# Fitting a nanobody to a DUF5615 protein

The surface this nanobody covers is a patch of helix, strand and loop on a bacterial DUF5615 domain-containing protein, where hydrophobic and charged side chains lie close together. All structures and outcomes here are computed rather than measured, with each effect judged by comparing predicted interfaces.

Target sequence: MRFIIDAQLPPALARFLASLGEEAIHVLDAGLLEADDGEIWSFALDNGWVIITKDDDFQFRASVSKLYPRIVWVRVGNCSKQKLLEIFKKHWDAIKQELEAGAFLVEVI

Starting nanobody, our first working design: EVQLVESGGGLVKPGGSLRLSCAASGFTVSSRPMAWFRQAPGKEREFVSAILRDGETRYADSVKGRFTISRDNAKNSLYLQMNSLRAEDTAVYYCAALRGRYGVLSSSESYDYWGQGTLVTVSS

The two are predicted to dock like this:
């Protein structure tokens, strides 16, 4: 699986996932920092990428669309970059397992 | 001490309905995300439905439109109304509660509190 991390999440998250052997890129490094949600959506759908985002717009867009990329929706609230990385370190195996089992939406809460 | 006790399982014909209950003690049912999971013979435990602290609900695709999760704060209980039951719904159903502050909503690994389960059999 390949992951694209939205702008509201830190680039360090993509580097952390890459350190685990995952193919992950932040919109900054993908040249998509100024892309709107529709452009990120189309990129992910067309290329089979999973979107990792804090934004509820992707979840809402999926709820009204016939075709949609898989989404990891980060709903942990306000927290430091370090706390976010700790949450992902602890729960990444569960997130991957849900995606591999065919989940289109994985909520991290 | 947290306890979850499921009830309401039984034998039902295809197309029938059952209502599962989960009595909670040691916490209020609205204070954390709660979920139903199920495990069919020879299969892994799978997510069925969840209700969040704010009352938002989630459903596995296989049960959407047929099952309804709810809670009753006065009785401190979680419910699963199961309609239009099919043979593939046959499983032991578990009530679960999220203990930690963070987790993956549909992952059984994120839930630390579990009931004993109640058996639902859907058969002709």
């Amino acid at each position: 699986m390949r992951f694209i991390i939205d702008a509201q999440l830190p680039p360090a998250l993509a580097r952390f996932l890459a350190s685990l052997g995952e193919e992950a890129i932040h919109v900054l490094d993908a040249g998509l920092l100024e892309a709107d949600d529709g452009e990120i959506w189309s990129f992910a759908l067309d290329n089979g990428w999973v979107i990792i985002t804090k934004d509820d717009d992707f979840q809402f867009r999926a709820s009204v669309s016939k075709l949609y990329p898989r989404i990891v929706w980060v709903r942990v609230g306000n927290c430091s970059k370090q706390k976010l990385l700790e949450i992902f370190k602890k729960h990444w195996d569960a997130i991957k397992q849900e995606l591999e089992a065919g989940a289109f939406l994985v909520e991290v809460i | 001490e947290v306890q979850l006790v499921e009830s309401g399982g039984g034998l039902v014909k295809p197309g029938g309905s059952l209502r599962l209950s989960c009595a909670a003690s040691g916490f209020t049912v609205s204070s954390r995300p709660m979920a139903w999971f199920r495990q069919a013979p020879g299969k892994e435990r799978e997510f069925v439905s969840a209700i969040l602290r704010d009352g938002e609900t989630r459903y596995a695709d296989s049960v959407k439109g047929r099952f309804t999760i709810s809670r009753d704060n006065a009785k401190n209980s979680l419910y699963l109304q199961m309609n239009s039951l099919r043979a593939e719904d046959t499983a032991v159903y578990y009530c679960a509660a999220l203990r930690g502050r963070y987790g993956v909503l549909s992952s059984s690994e994120s839930y630390d509190y579990w009931g004993q389960g109640t058996l639902v059999t859907v058969s002709s």

## L52W and R58K

In the binder's CDR2, Leu52 grazes target Arg75, while Arg58 sits near that arginine and forms a salt bridge with target Glu107. What do L52W and R58K do?

Predicted affinity is far lower, and no reliable pose emerges. Tryptophan may crowd the site, or lysine may bridge poorly.

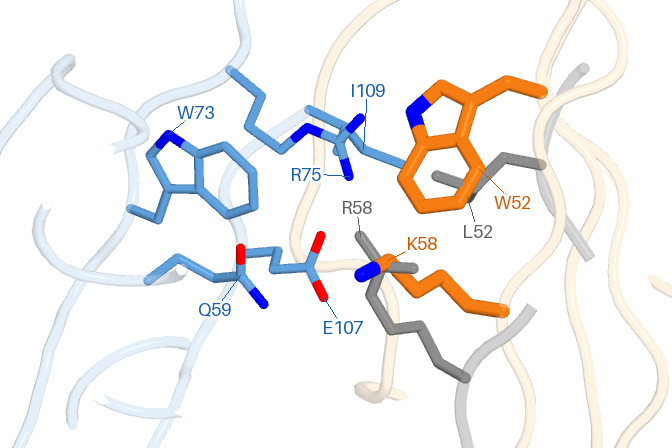
R58K and L52W, with old side chains gray, new ones orange and target residues, including Arg75 and Glu107, blue. Only one of the repeated predictions is pictured each time, with dashes for its possible hydrogen bonds; some don't hold up in repeat predictions, and the text doesn't count them.

## P33M and R58D

Binder Pro33, in CDR1, rests against target Ile109. What if P33M enlarges it while R58D reverses the charge facing target Glu107?

This mutant is expected to be a much weaker binder, with no convincing placement. Aspartate probably repels the glutamate, though methionine could also contribute.

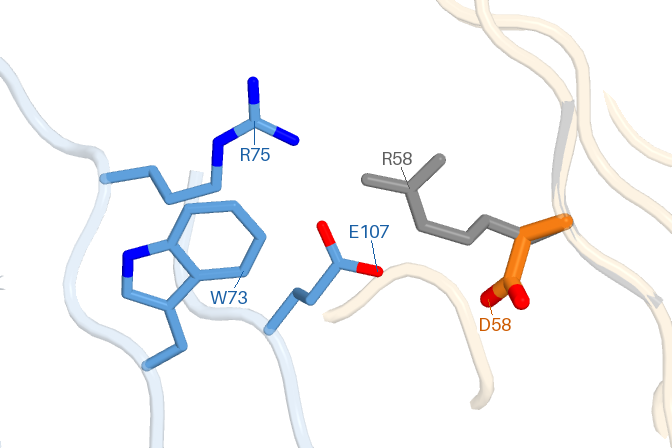
R58D, laid onto the earlier pose, beside target Trp73, Arg75 and Glu107.

## R101E and E109L

In CDR3, binder Arg101 brushes target Ile109, and binder Glu109 has no steady partner. How do R101E and E109L fare?

Predicted affinity is higher, and both mutations enter the working design. Glu101 remains peripheral, while binder Leu109 packs against target Ala94. That added hydrophobic contact is a plausible cause, although neither mutation is tested alone.

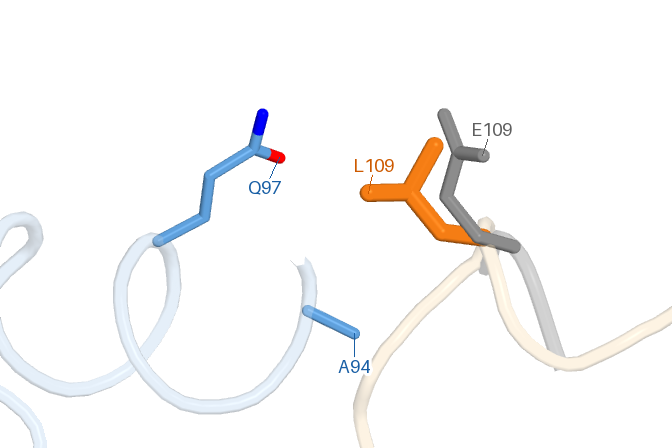
E109L beside target Ala94 and Gln97.

## R58Q and Y102N

Binder Tyr102 nestles among target Val76, Lys83, Ile87 and Ile109, its backbone hydrogen-bonding to target His91. What follows when Y102N shrinks it and R58Q neutralizes the partner of target Glu107?

A far weaker binder is expected, and its pose is uncertain. Giving up a salt bridge and aromatic packing together may cost too much.

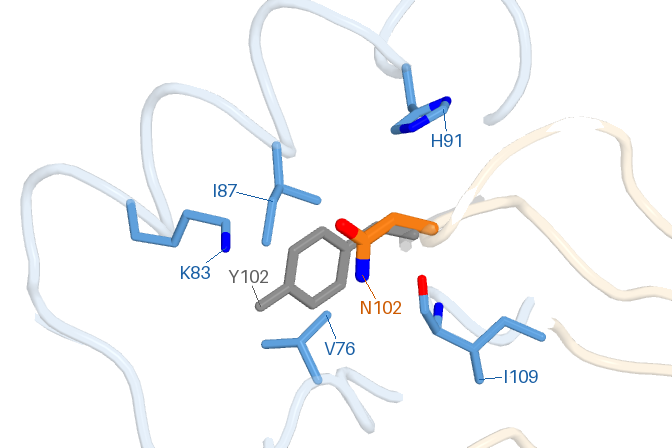
Y102N among target Val76, Lys83, Ile87, His91 and Ile109.

## E56D and Y102I

Binder Glu56, in CDR2, forms a salt bridge with target Arg75. Suppose E56D shortens it while Y102I replaces the ring beside target Ile87: what then?

Predicted affinity drops sharply, and no dependable pose remains. Aspartate may fall short of the arginine, or branched isoleucine may fit the ring's space badly.

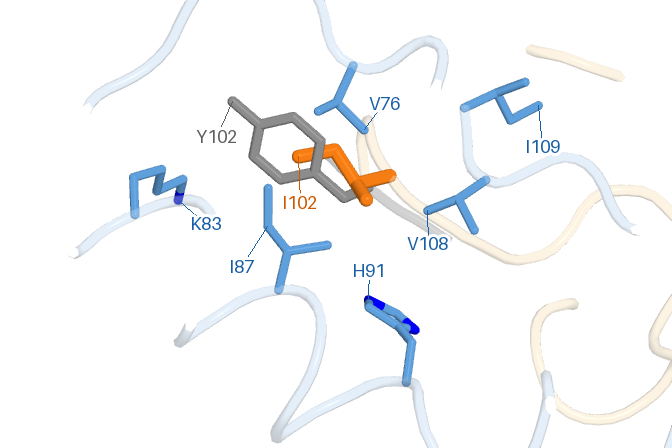
Y102I among target Val76, Lys83, Ile87 and Ile109.

## P33V and L52R

Binder Pro33 lies against target Ile109, and binder Leu52 skims target Arg75 and Ile109. Where do P33V and L52R lead?

The mutant is expected to be a stronger binder and becomes the working design. Val33 keeps proline's contact, and Arg52 replaces binder Arg58 as the like charge near target Arg75. These contacts do not readily explain the gain.

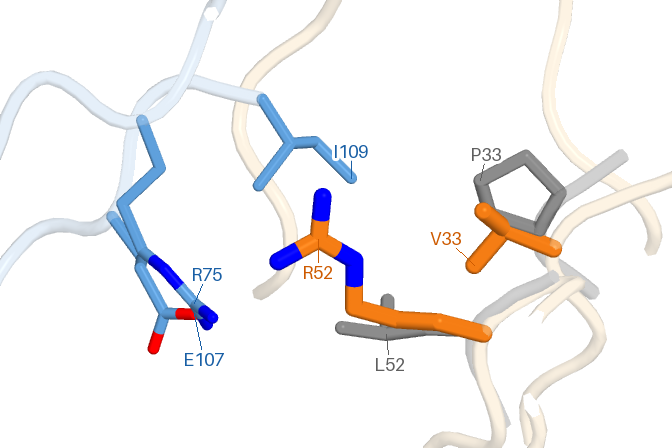
L52R and P33V near target Arg75, Glu107 and Ile109.

## R58K and G103Y

Binder Gly103 shares a backbone hydrogen bond with target Ile109, while binder Arg58 pairs with target Glu107. What comes of R58K with G103Y?

Predicted affinity is much lower, with no trustworthy pose. A ring may obstruct the close approach glycine allows, though lysine is also suspect.

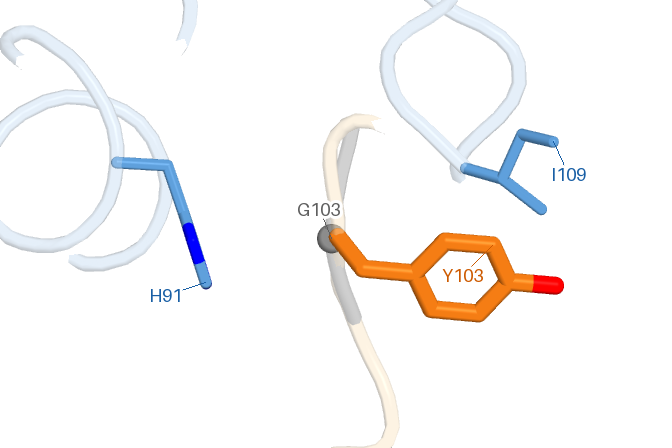
G103Y beside target His91 and Ile109.

## G103S and L109I

What about a smaller side chain at that backbone contact, G103S, together with L109I at the binder leucine touching target Ala94?

The expected result is a much weaker binder that cannot be placed reliably. Position 103 may need glycine's flexibility, or isoleucine's branching may disturb the loop.

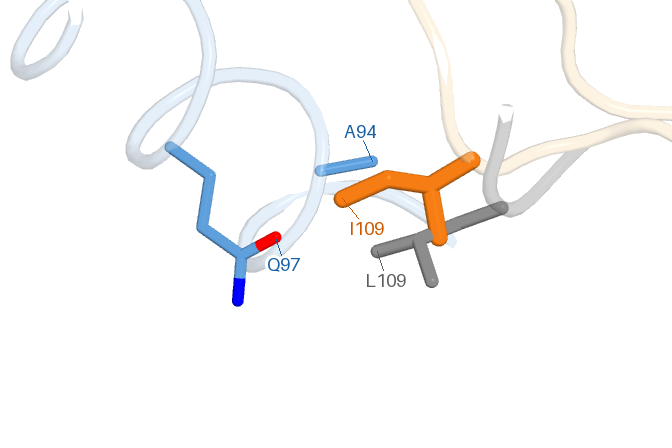
L109I, overlaid on the earlier pose, beside target Ala94 and Gln97.

## Y102N and S106K

Binder Ser106, in CDR3, hydrogen-bonds to target Glu98. How does S106K combine with Y102N, which removes the ring from the hydrophobic patch?

Predicted affinity is about the same, so the working design stays. Lys106 scarcely reaches Glu98. Asn102 loses target Val76 and Lys83 but gains a hydrogen bond to target Ile109's backbone, and binder Leu109 picks up target Gln97. These gains may offset the losses, which casts suspicion on R58Q in the earlier Y102N mutant, though the backgrounds differ.

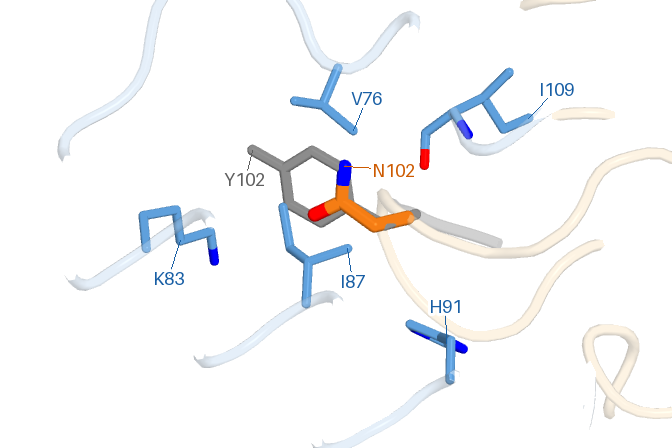
Y102N with target Val76, Lys83, Ile87, His91 and Ile109.

## L98G and S106N

Binder Leu98, in CDR3, lightly touches target Ile109. What happens when L98G removes its side chain and S106N alters the hydrogen-bond partner of target Glu98?

Predicted affinity falls steeply, leaving the pose unresolved. Leucine may support the loop's shape, but asparagine's share cannot be separated.

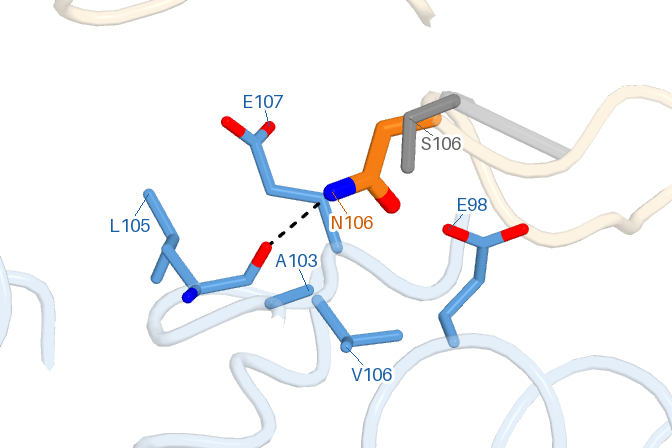
S106N near target Glu98, Leu105 and Glu107.

## V104P and L105Q

Binder Val104 contacts target Ala94. Binder Leu105 pairs backbones with target Glu107 and leans on it and target Ile109. How does CDR3 respond to V104P and L105Q?

This is expected to be a far weaker binder, without a credible pose. Proline may distort the backbone pairing, and polar glutamine probably packs less well than leucine.

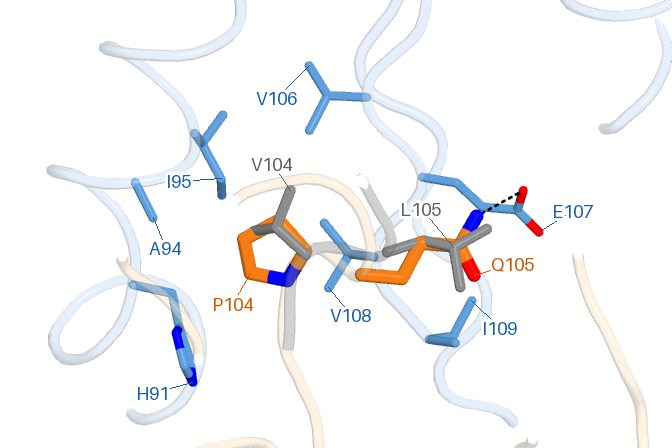
V104P and L105Q facing target Ala94, Ile95, Glu107 and Ile109.

## V33P and E101Q

Binder Val33 packs against target Ile109, which binder Glu101 only brushes. What if V33P restores proline and E101Q removes a charge?

Predicted affinity is far lower. Both contacts persist, and binder Leu109 even gains target Gln97, so the contacts leave this loss unexplained.

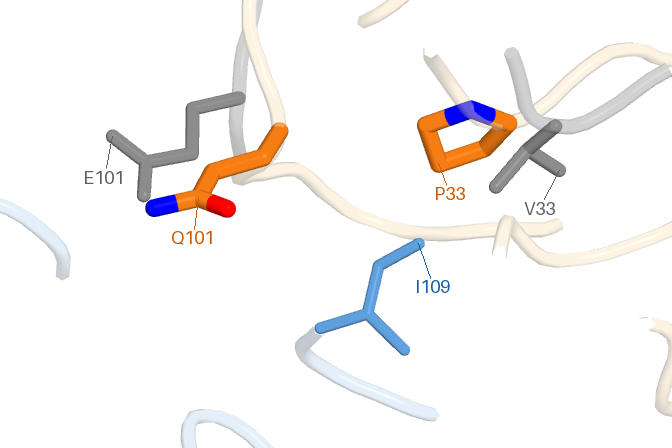
V33P and E101Q around target Ile109.

## S106N and L109K

With binder Ser106 bonded to target Glu98 and binder Leu109 against target Ala94, what should we expect from S106N and L109K?

A weaker binder is predicted. Asn106 bonds instead to the backbone of target Leu105 and Glu107, while Lys109 keeps Ala94 and hydrogen-bonds to target Gln97. The new bonds may not repay losing the one to Glu98, and binder Arg58 again approaches target Arg75.

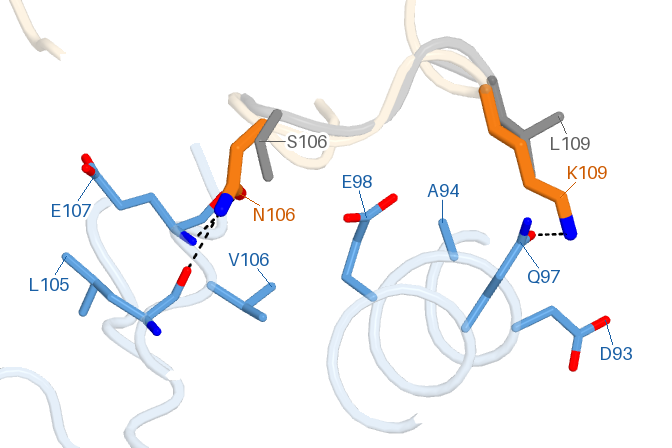
L109K and S106N near target Ala94, Gln97, Glu98, Leu105 and Glu107.

## Y102F and S108T

Binder Tyr102 covers the patch around target Ile87, whereas binder Ser108 makes no lasting contact. What do Y102F and S108T bring?

Predicted affinity rises, and the working design takes both mutations. Phe102 keeps all of tyrosine's contacts, Thr108 finds no steady partner, and binder Arg58 nears target Arg75. Shedding the hydroxyl may suit this nonpolar patch, though threonine could help indirectly.

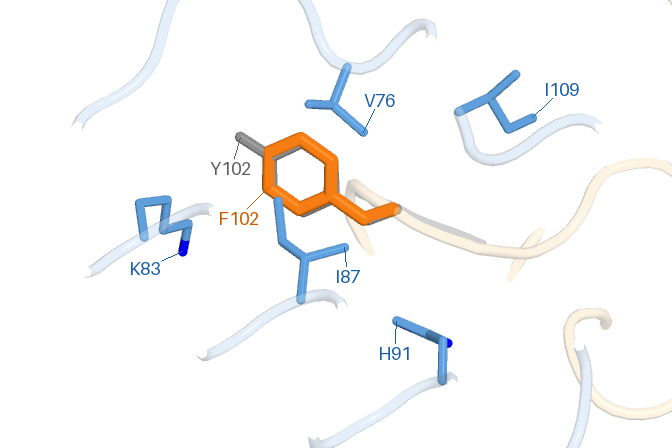
Y102F among target Val76, Lys83, Ile87, His91 and Ile109.

## R52L and R99G

Binder Arg52 now touches target Ile109 and hydrogen-bonds to target Arg75's backbone, close to its positive charge. Binder Arg99, in CDR3, has no steady contact. How do R52L and R99G turn out?

The mutant is expected to be a stronger binder, and both mutations are kept. Leu52 merely grazes Arg75, and Gly99 has no steady partner. Less charge repulsion could explain this, as could a freer CDR3.

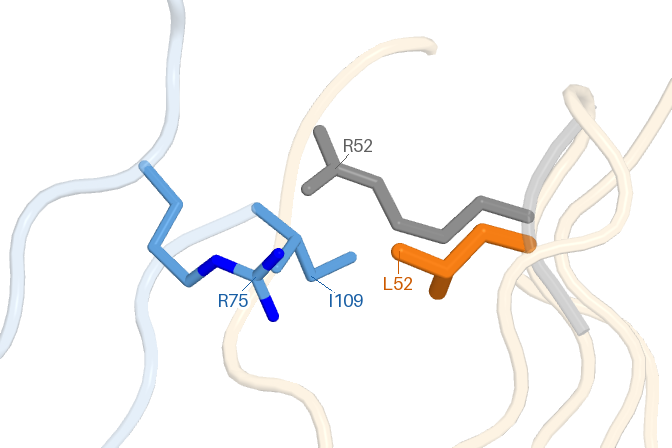
R52L beside target Arg75 and Ile109.

## E101Y and S110Q

In CDR3, binder Glu101 skims target Lys83 and Ile109, and binder Ser110 skims target His91 and Ala94. What does enlarging both, through E101Y and S110Q, do?

Predicted affinity is much lower. Tyr101 hardly touches the target, while Gln110 hydrogen-bonds to His91 and packs against Ala94. Binder Leu98 and Leu109, however, lose their packing on target Ile109 and Ala94 respectively, suggesting that the added bulk displaces useful contacts.

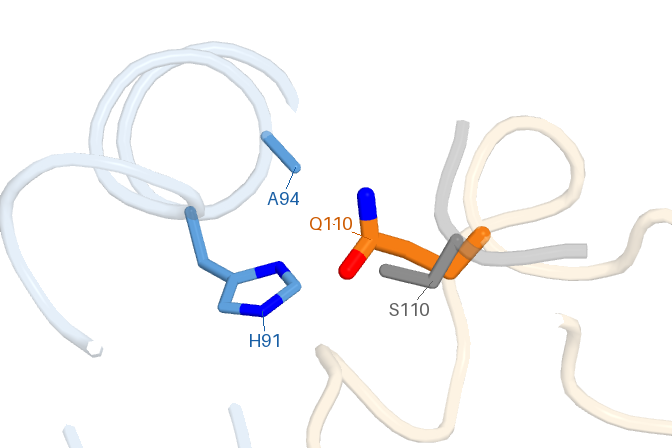
S110Q beside target His91 and Ala94.

## What this target wants

The best design is the working design reached with R52L and R99G. It differs from the start by P33V, R99G, R101E, Y102F, S108T and E109L, and its predicted affinity is far higher.

Final sequence: EVQLVESGGGLVKPGGSLRLSCAASGFTVSSRVMAWFRQAPGKEREFVSAILRDGETRYADSVKGRFTISRDNAKNSLYLQMNSLRAEDTAVYYCAALGGEFGVLSSTLSYDYWGQGTLVTVSS

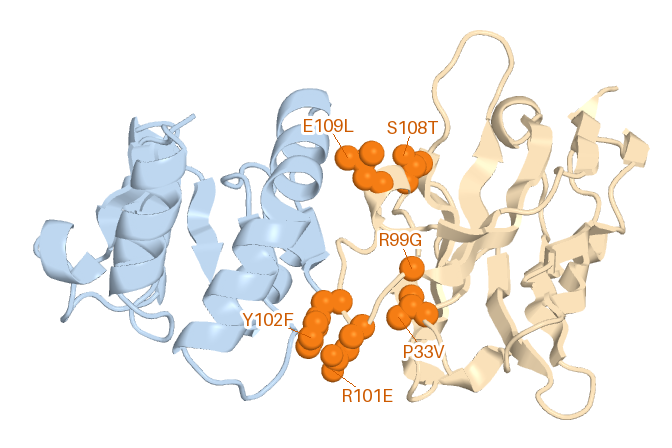
The final complex, with the target pale blue, the binder pale orange and side chains that differ from the start as orange spheres.

The predictions favor a CDR3 that combines backbone pairing with hydrophobic packing. Binder Gly103 and Leu105 bond to the backbone of target Ile109 and Glu107, and binder Phe102 lays a nonpolar ring against target Val76, Lys83, Ile87 and Ile109. Hydrophobic binder Val104 and Leu109 cover the helix around target Ala94, while small binder Ser106 and Ser107 meet target Glu98.

Around this core, they favor nonpolar binder Val33 and Leu98 against target Ile109, with salt bridges from binder Glu56 to target Arg75 and from binder Arg58 to target Glu107.

They disfavor mutants that replace binder Arg58 or Gly103, put proline and a polar residue at binder positions 104 and 105, or enlarge binder positions 101 and 110 together. Because the mutations come in pairs, each single-position preference remains an inference.